The starting design was a 66-residue minibinder that laid its second and third helices against a mostly helical patch of shikimate kinase from Planctomycetia. Every structure and binding change described here is a computational prediction, not an experimental observation.

Target sequence: MTGGATARPNVIVLVGYRGTGKSTVGRLLAERLGWRFFDTDDHVEAAAGKSIRDIFATDGELAFRERESEALTELCQRGTCVIATGGGAVLREANRELLKSSGFVVWLTATPETVLARLQSDPTTGARRPNLTAVGGEEEVRALIAFRAPLYRATANCAVATDALSPETLTDAILSARAESQSARAS

Starting binder sequence: MDEELRRLVRRLARKYGSDDEEVFNHFLSIFAKYLRFNGGKLTPETRELFDASIKLYIEDLNRRRQ

The two are predicted to dock like this:
Amino acid sequence: MTGGATARPNVIVLVGYRGTGKSTVGRLLAERLGWRFFDTDDHVEAAAGKSIRDIFATDGELAFRERESEALTELCQRGTCVIATGGGAVLREANRELLKSSGFVVWLTATPETVLARLQSDPTTGARRPNLTAVGGEEEVRALIAFRAPLYRATANCAVATDALSPETLTDAILSARAESQSARAS
Amino acid sequence: MDEELRRLVRRLARKYGSDDEEVFNHFLSIFAKYLRFNGGKLTPETRELFDASIKLYIEDLNRRRQ
Repeated sequence: MTGGATARPNVIVLVGYRGTGKSTVGRLLAERLGWRFFDTDDHVEAAAGKSIRDIFATDGELAFRERESEALTELCQRGTCVIATGGGAVLREANRELLKSSGFVVWLTATPETVLARLQSDPTTGARRPNLTAVGGEEEVRALIAFRAPLYRATANCAVATDALSPETLTDAILSARAESQSARAS
Repeated sequence: MDEELRRLVRRLARKYGSDDEEVFNHFLSIFAKYLRFNGGKLTPETRELFDASIKLYIEDLNRRRQ
């Protein structure tokens, strides 16, 4: 027993910019742990009965951000699970505080070059989010990564670079970091 | 726009205890690019996001230097 009087939720949360593999790694992580896996964007779309693209078009970004916050609140309360979050989930302070209090938060990082390569090779690039455009390309990606980095860093317990690692190796690294974090706490 | 943004970035950096010119130039560059790709306006929502980004960056720097 590592100390606490009550069990706390075992939630692992993946944060990071799009193109860092959060859903792929999250599914593998959940499989290895025997835990449920949730993607917040999928949850938002299911609850709304329409795509995120349609939410933006009909209701606007603020409405999407409210639904995103609601999804995070609900998912963090479900107990043992892995949650892959949208790249902008950390924009709202309440979300950052919720994630930090709910579980072990991992920031999946990648260089802008890696993100651009992954986005360009993915035929669904921009399909879910209307504001990522080919017009902005590299400059937009660099600016968004740089802008959001302090938010991811403040939310995360650790960061794991995805640039050269397979999803399997990333999963191993996350499990190792979590185990080390739990051992350090027990000391 | 450029002058308005410069005043905002300087004010936010000083609000969180930084007179470091490298910090100022870093965020001026980032925020200018962000605005260019997001409609070019300093809305209340955008100002809040810039505030949070600068705040957390400076707090992290200060924590590491302590």

The binder's Ile30, Phe31, Tyr34, Leu49, Phe50 and Ser53 gathered around the target's Phe147. To one side, binder Phe37 rested on target Glu139 and Glu140, and binder Arg36 formed a salt bridge with Glu139. To the other, binder Leu56 and Tyr57 covered target Pro150, and binder Asp60 paired with target Arg153. Each candidate was made from the parent sequence, meaning the best design up to that point, and compared with it.

The first candidate carried Ile30Glu, replacing a helix 2 residue that lay against the target's Ala146 and Phe147. The result was a large predicted loss, and the binder could not be placed with confidence. A carboxylate is costly to bury, and these nonpolar neighbors probably offered nothing in return for the water it would shed.

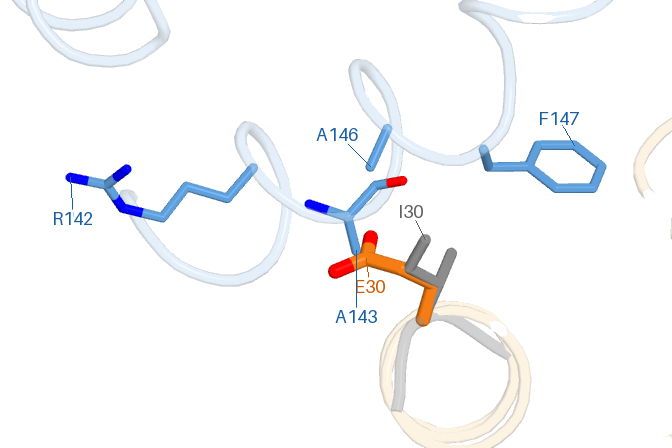
Ile30Glu overlaid on the parent's pose near target Ala146 and Phe147, with the old side chain in gray, the new one in orange and target residues in blue. In every panel, a dashed line is a polar contact in that particular model; a bond that most other predictions lack is treated as absent in the text.

Next, Phe31Leu, Tyr34His and Phe37Tyr were made together in helix 2. Phe31 had touched the target's Phe147, Tyr34 its Leu144 and Phe147, and Phe37 its Glu139 and Glu140. This candidate came out behind in the prediction. Leu31 and Tyr37 kept the same partners, but His34 no longer reached Leu144. Thinner hydrophobic coverage may have been responsible, though no single substitution could be blamed.

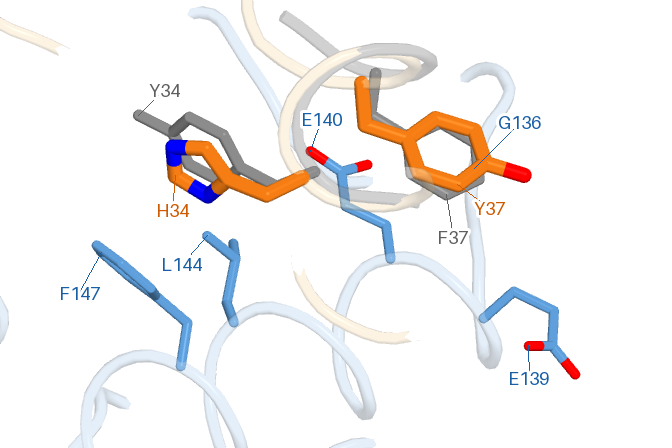
Phe37Tyr and Tyr34His, with target Glu139, Glu140, Leu144 and Phe147.

Ser53Val, in helix 3, replaced a serine that touched the target's Phe147 and hydrogen-bonded to its backbone. The calculation favored it. Valine gave up the hydrogen bond but contacted Pro150 and Leu151 as well as Phe147, suggesting that filling this nonpolar hollow was worth more than the polar interaction. Val53 entered the parent sequence.

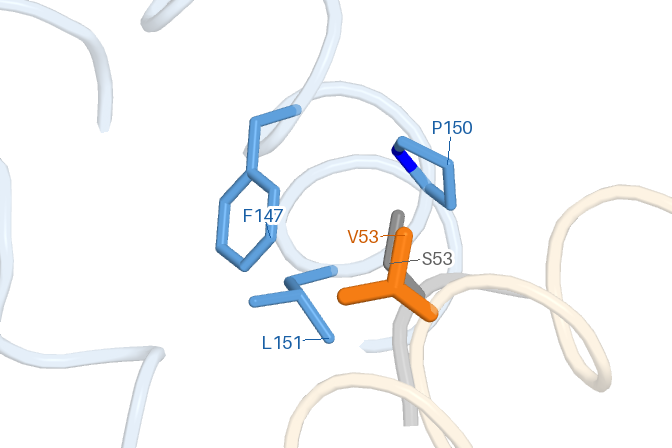
Ser53Val, with target Phe147, Pro150 and Leu151.

Val53Tyr then put an aromatic ring in place of that valine, among the target's Phe147, Pro150 and Leu151. It was strongly disfavored by the calculation, which produced no reliable pose. The hollow apparently had room for a little more than serine, but much less than tyrosine.

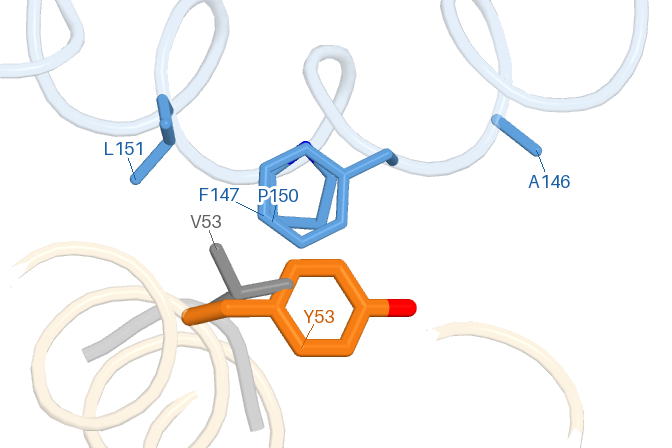
Val53Tyr, with target Ala146, Phe147, Pro150 and Leu151.

One residue earlier in the helix, Ala52Leu enlarged a side chain that only grazed the target's Arg96. This candidate fell far behind in the prediction, and its placement was uncertain. The slight contact made by alanine may have concealed a tight space that leucine could not occupy comfortably.

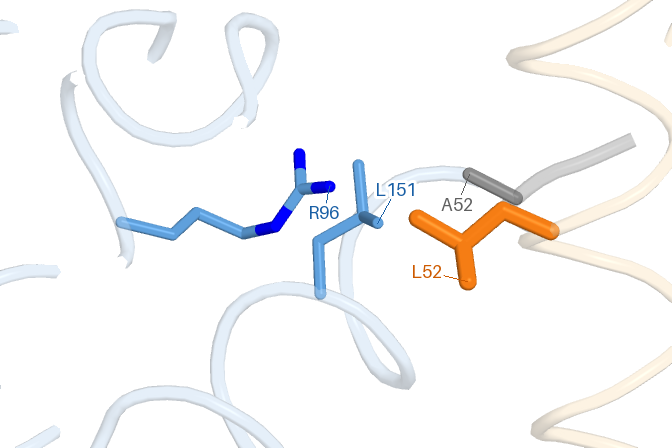
Ala52Leu, with target Arg96 and Leu151.

Tyr34Ile exchanged the ring lying across the target's Leu144 and Phe147 for a branched aliphatic group. A large predicted loss followed, with no trustworthy arrangement of the complex. Hydrophobicity alone seemed insufficient here. Isoleucine, like the histidine tried earlier, lacks the reach of tyrosine and may have failed to span both target residues.

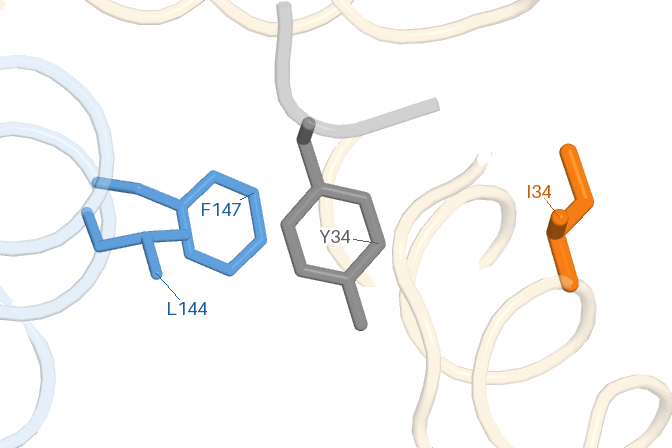
Tyr34Ile overlaid on the parent's pose, with target Leu144 and Phe147.

Ile30Val removed one carbon from the binder side chain facing the target's Ala146 and Phe147. It gave a predicted gain and was carried forward. Valine touched the same two residues, so the contacts did not explain the difference. Possibly a smaller group that was still nonpolar let the helices settle together more easily.

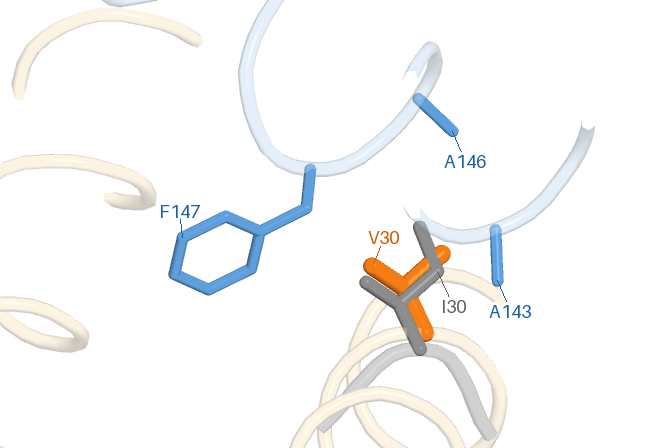
Ile30Val, with target Ala143, Ala146 and Phe147.

The following candidate combined His26Ala, Arg36Leu and Leu56Ile. His26 had no lasting contact with the target, Arg36 paired with its Glu139, and Leu56 lay against its Pro150 and Ala154. The combination was disfavored by the calculation, and the binder adopted a different pose. Neither Ala26 nor Leu36 engaged the target steadily, while Ile56 now met Ala146. Losing the salt bridge and reshaping position 56 could each have contributed.

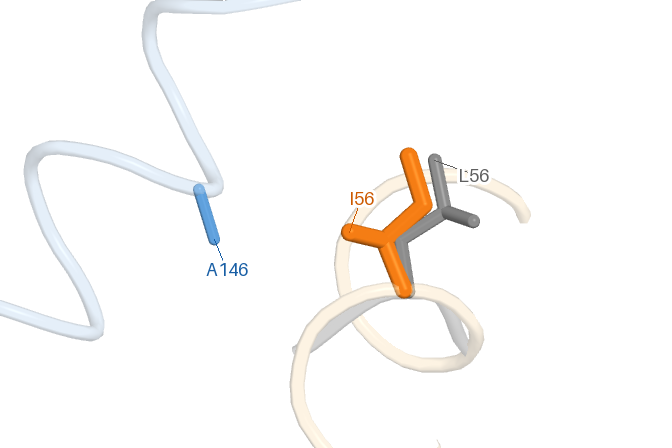
Leu56Ile near target Ala146, with the parent binder overlaid on the candidate's pose.

Phe31Leu appeared again, this time with Lys33Val and Arg36Gln. In the parent sequence, Phe31 touched the target's Phe147, Lys33 lay along its Glu139 and Ala143, and Arg36 made the salt bridge to Glu139. The candidate came out far behind in the prediction, without a dependable pose. Removing two positive charges beside an acidic patch was a plausible cause, but could not be separated from the loss of the ring at position 31.

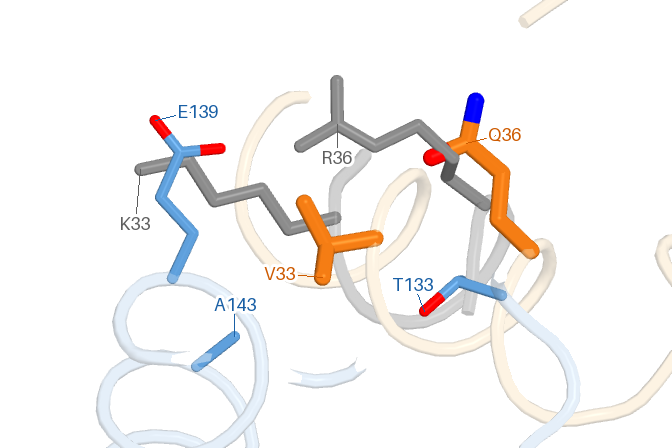
Lys33Val and Arg36Gln, with target Thr133, Glu139 and Ala143.

Leu49Glu introduced a charge where helix 3 met the target's Leu91 and Phe147. Predicted binding was essentially unchanged, and the parent sequence stayed as it was. Glutamate retained both contacts, although binder Asp60 no longer nestled against target Arg153. Position 49 was perhaps more exposed than position 30, letting the glutamate's methylene groups touch the target while its charge stayed in water.

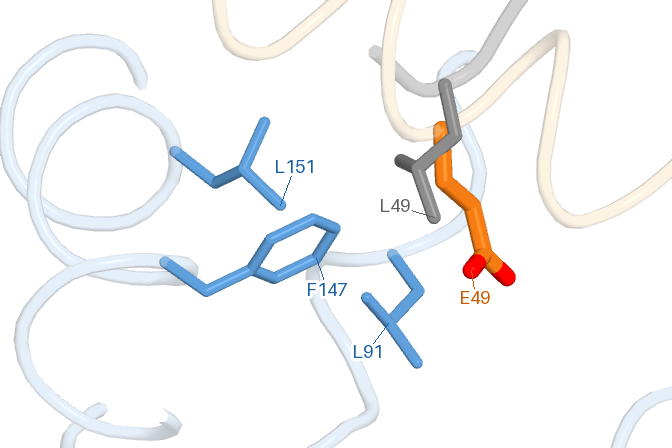
Leu49Glu, with target Leu91, Phe147 and Leu151.

Leu56Ile was then tried alone, altering the residue that covered the target's Pro150 and Ala154. The predicted loss was large, and no convincing pose emerged. Isoleucine has the same atoms as leucine but branches closer to the backbone, so shape probably mattered here. This also made it a likely contributor to the earlier combination's loss.

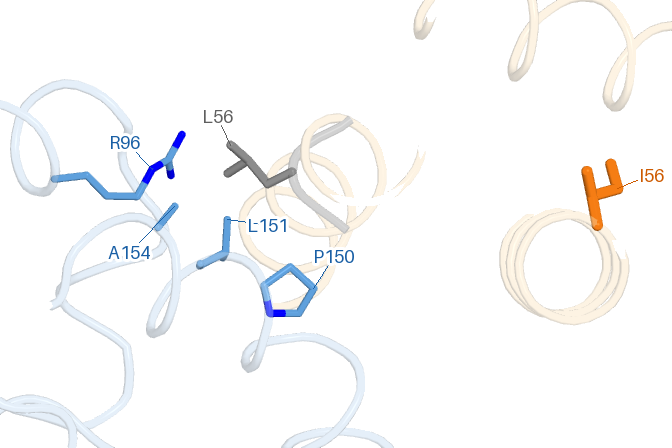
Leu56Ile overlaid on the parent's pose, with target Arg96, Pro150, Leu151 and Ala154.

Asn25Glu, Arg36Lys and Asn38Lys came as a set in helix 2. Asn25 made no persistent target contact, Arg36 paired with the target's Glu139, and Asn38 just brushed its Leu144. This candidate came out ahead in the prediction, and all three substitutions joined the parent sequence. Lys36 preserved the salt bridge, Glu25 remained clear of the target, and Lys38 sat near target Arg148, normally an unfavorable meeting of like charges. These contacts offered no clear explanation. Glutamate and lysine generally suit helices better than asparagine does, which might have helped, but no one substitution could be credited.

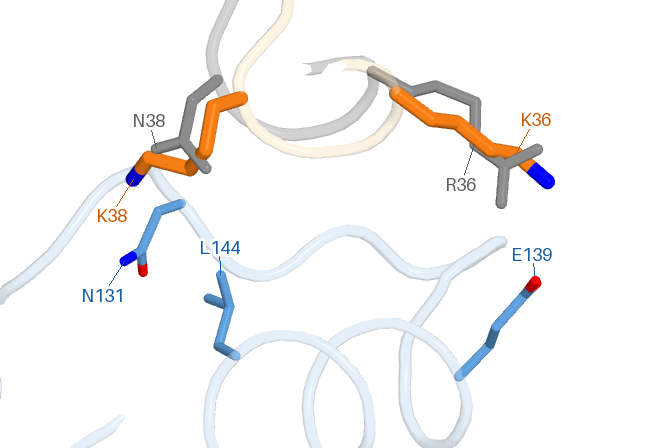
Asn38Lys and Arg36Lys, with target Asn131, Glu139 and Leu144.

Leu5Ala shortened a helix 1 residue that had no steady contact with the target. The calculation disfavored it heavily. Ala5 also stayed off the target, yet binder Lys36 lost its salt bridge to Glu139 and binder Lys38 moved away from Arg148. The leucine may have supported the binder's own core, helping hold helix 2 in position.

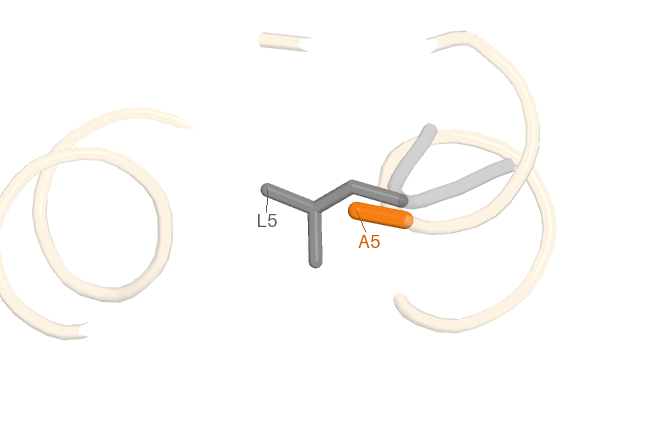
Leu5Ala, with no target residue close enough to be drawn.

Phe37Tyr, now on its own, added a hydroxyl to the ring resting on the target's Gly136, Glu139, Glu140 and Ala143. It came out about level in the prediction and was not kept. Tyrosine gained a hydrogen bond to Glu139 but lost the Ala143 contact, and the two effects may have canceled. The loss in the earlier combination therefore more likely arose at position 31 or 34.

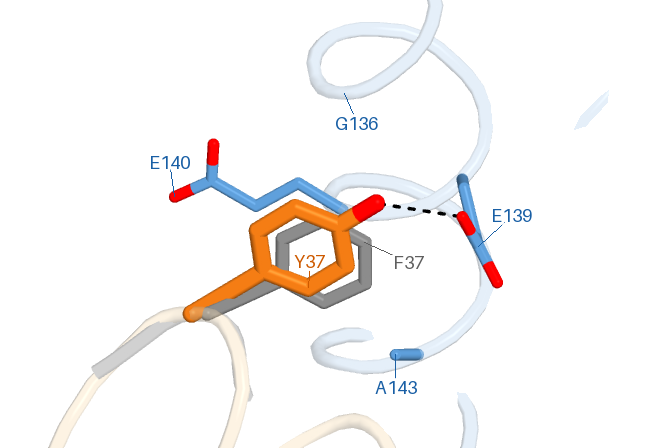
Phe37Tyr, with target Gly136, Glu139, Glu140 and Ala143.

Ala52Phe placed a ring at the binder position that lightly touched the target's Arg96. This brought a large predicted loss. Phe52 did contact Arg96 and Leu151, but binder Leu49 shifted from target Leu91 to Leu151, and binder Tyr57 came off Pro150. As with leucine here, the added bulk seemed to disturb the seating of helix 3, and new contacts did not make up for it.

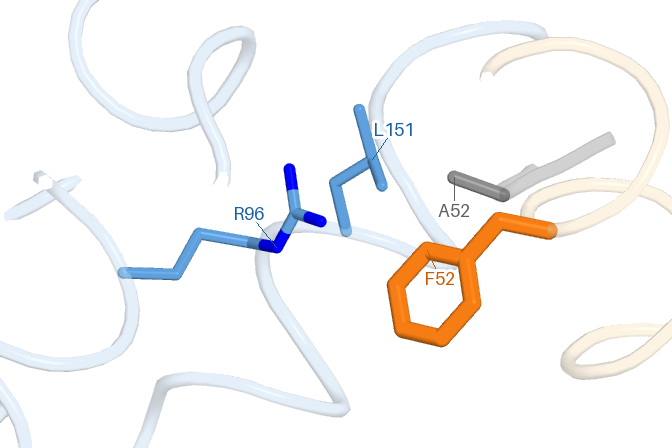
Ala52Phe, with target Arg96 and Leu151.

His26Tyr changed a helix 2 residue with no consistent partner on the target. The calculation showed no appreciable difference, and the substitution was not adopted. Tyrosine only skimmed the target's Ala146, probably too lightly to matter.

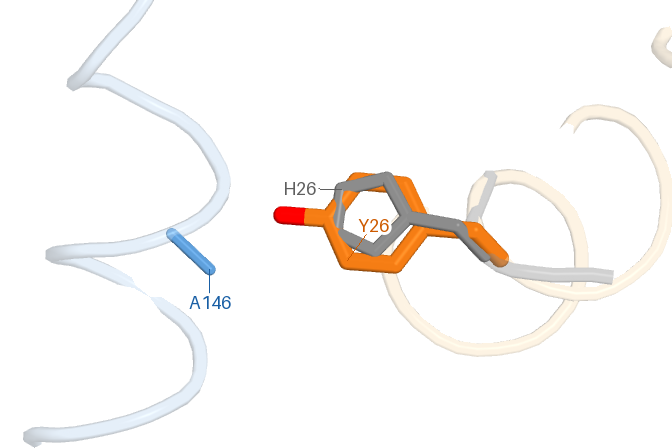
His26Tyr, with target Ala146.

The best design overall thus carried Asn25Glu, Ile30Val, Arg36Lys, Asn38Lys and Ser53Val. It came out far ahead of the starting design in the prediction, with a confidently modelled interface.

Final binder sequence: MDEELRRLVRRLARKYGSDDEEVFEHFLSVFAKYLKFKGGKLTPETRELFDAVIKLYIEDLNRRRQ

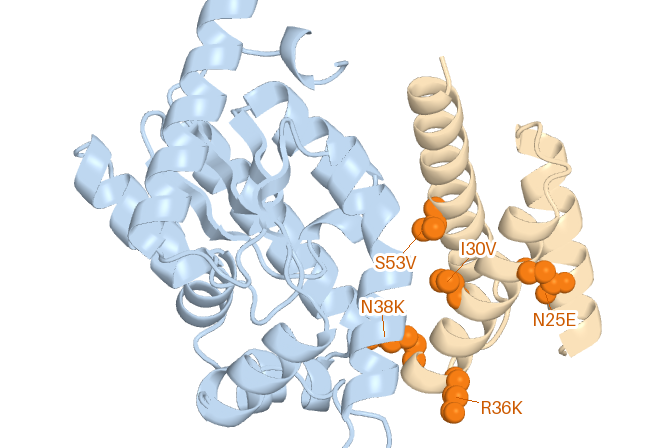
The final complex, with the target in pale blue, the binder in pale orange and the side chains that differ from the start as orange spheres.

The predictions favored a closely fitted nonpolar surface around the target's Phe147, Pro150 and Leu151. On the binder, that meant compact valines at 30 and 53, a long aromatic side chain at 34 and leucine at 56, alongside Phe31, Phe50 and Tyr57, none of which was varied alone. At the edges, the favored designs kept a positive residue at 36 for target Glu139, a ring at 37, and the untested Asp60 for target Arg153. There was latitude for tyrosine at 26 or 37 and glutamate at 49. The predictions argued against a negative charge at 30, bulky side chains at 52 or 53, isoleucine at 34 or 56, and trimming Leu5, even though it lay away from the target.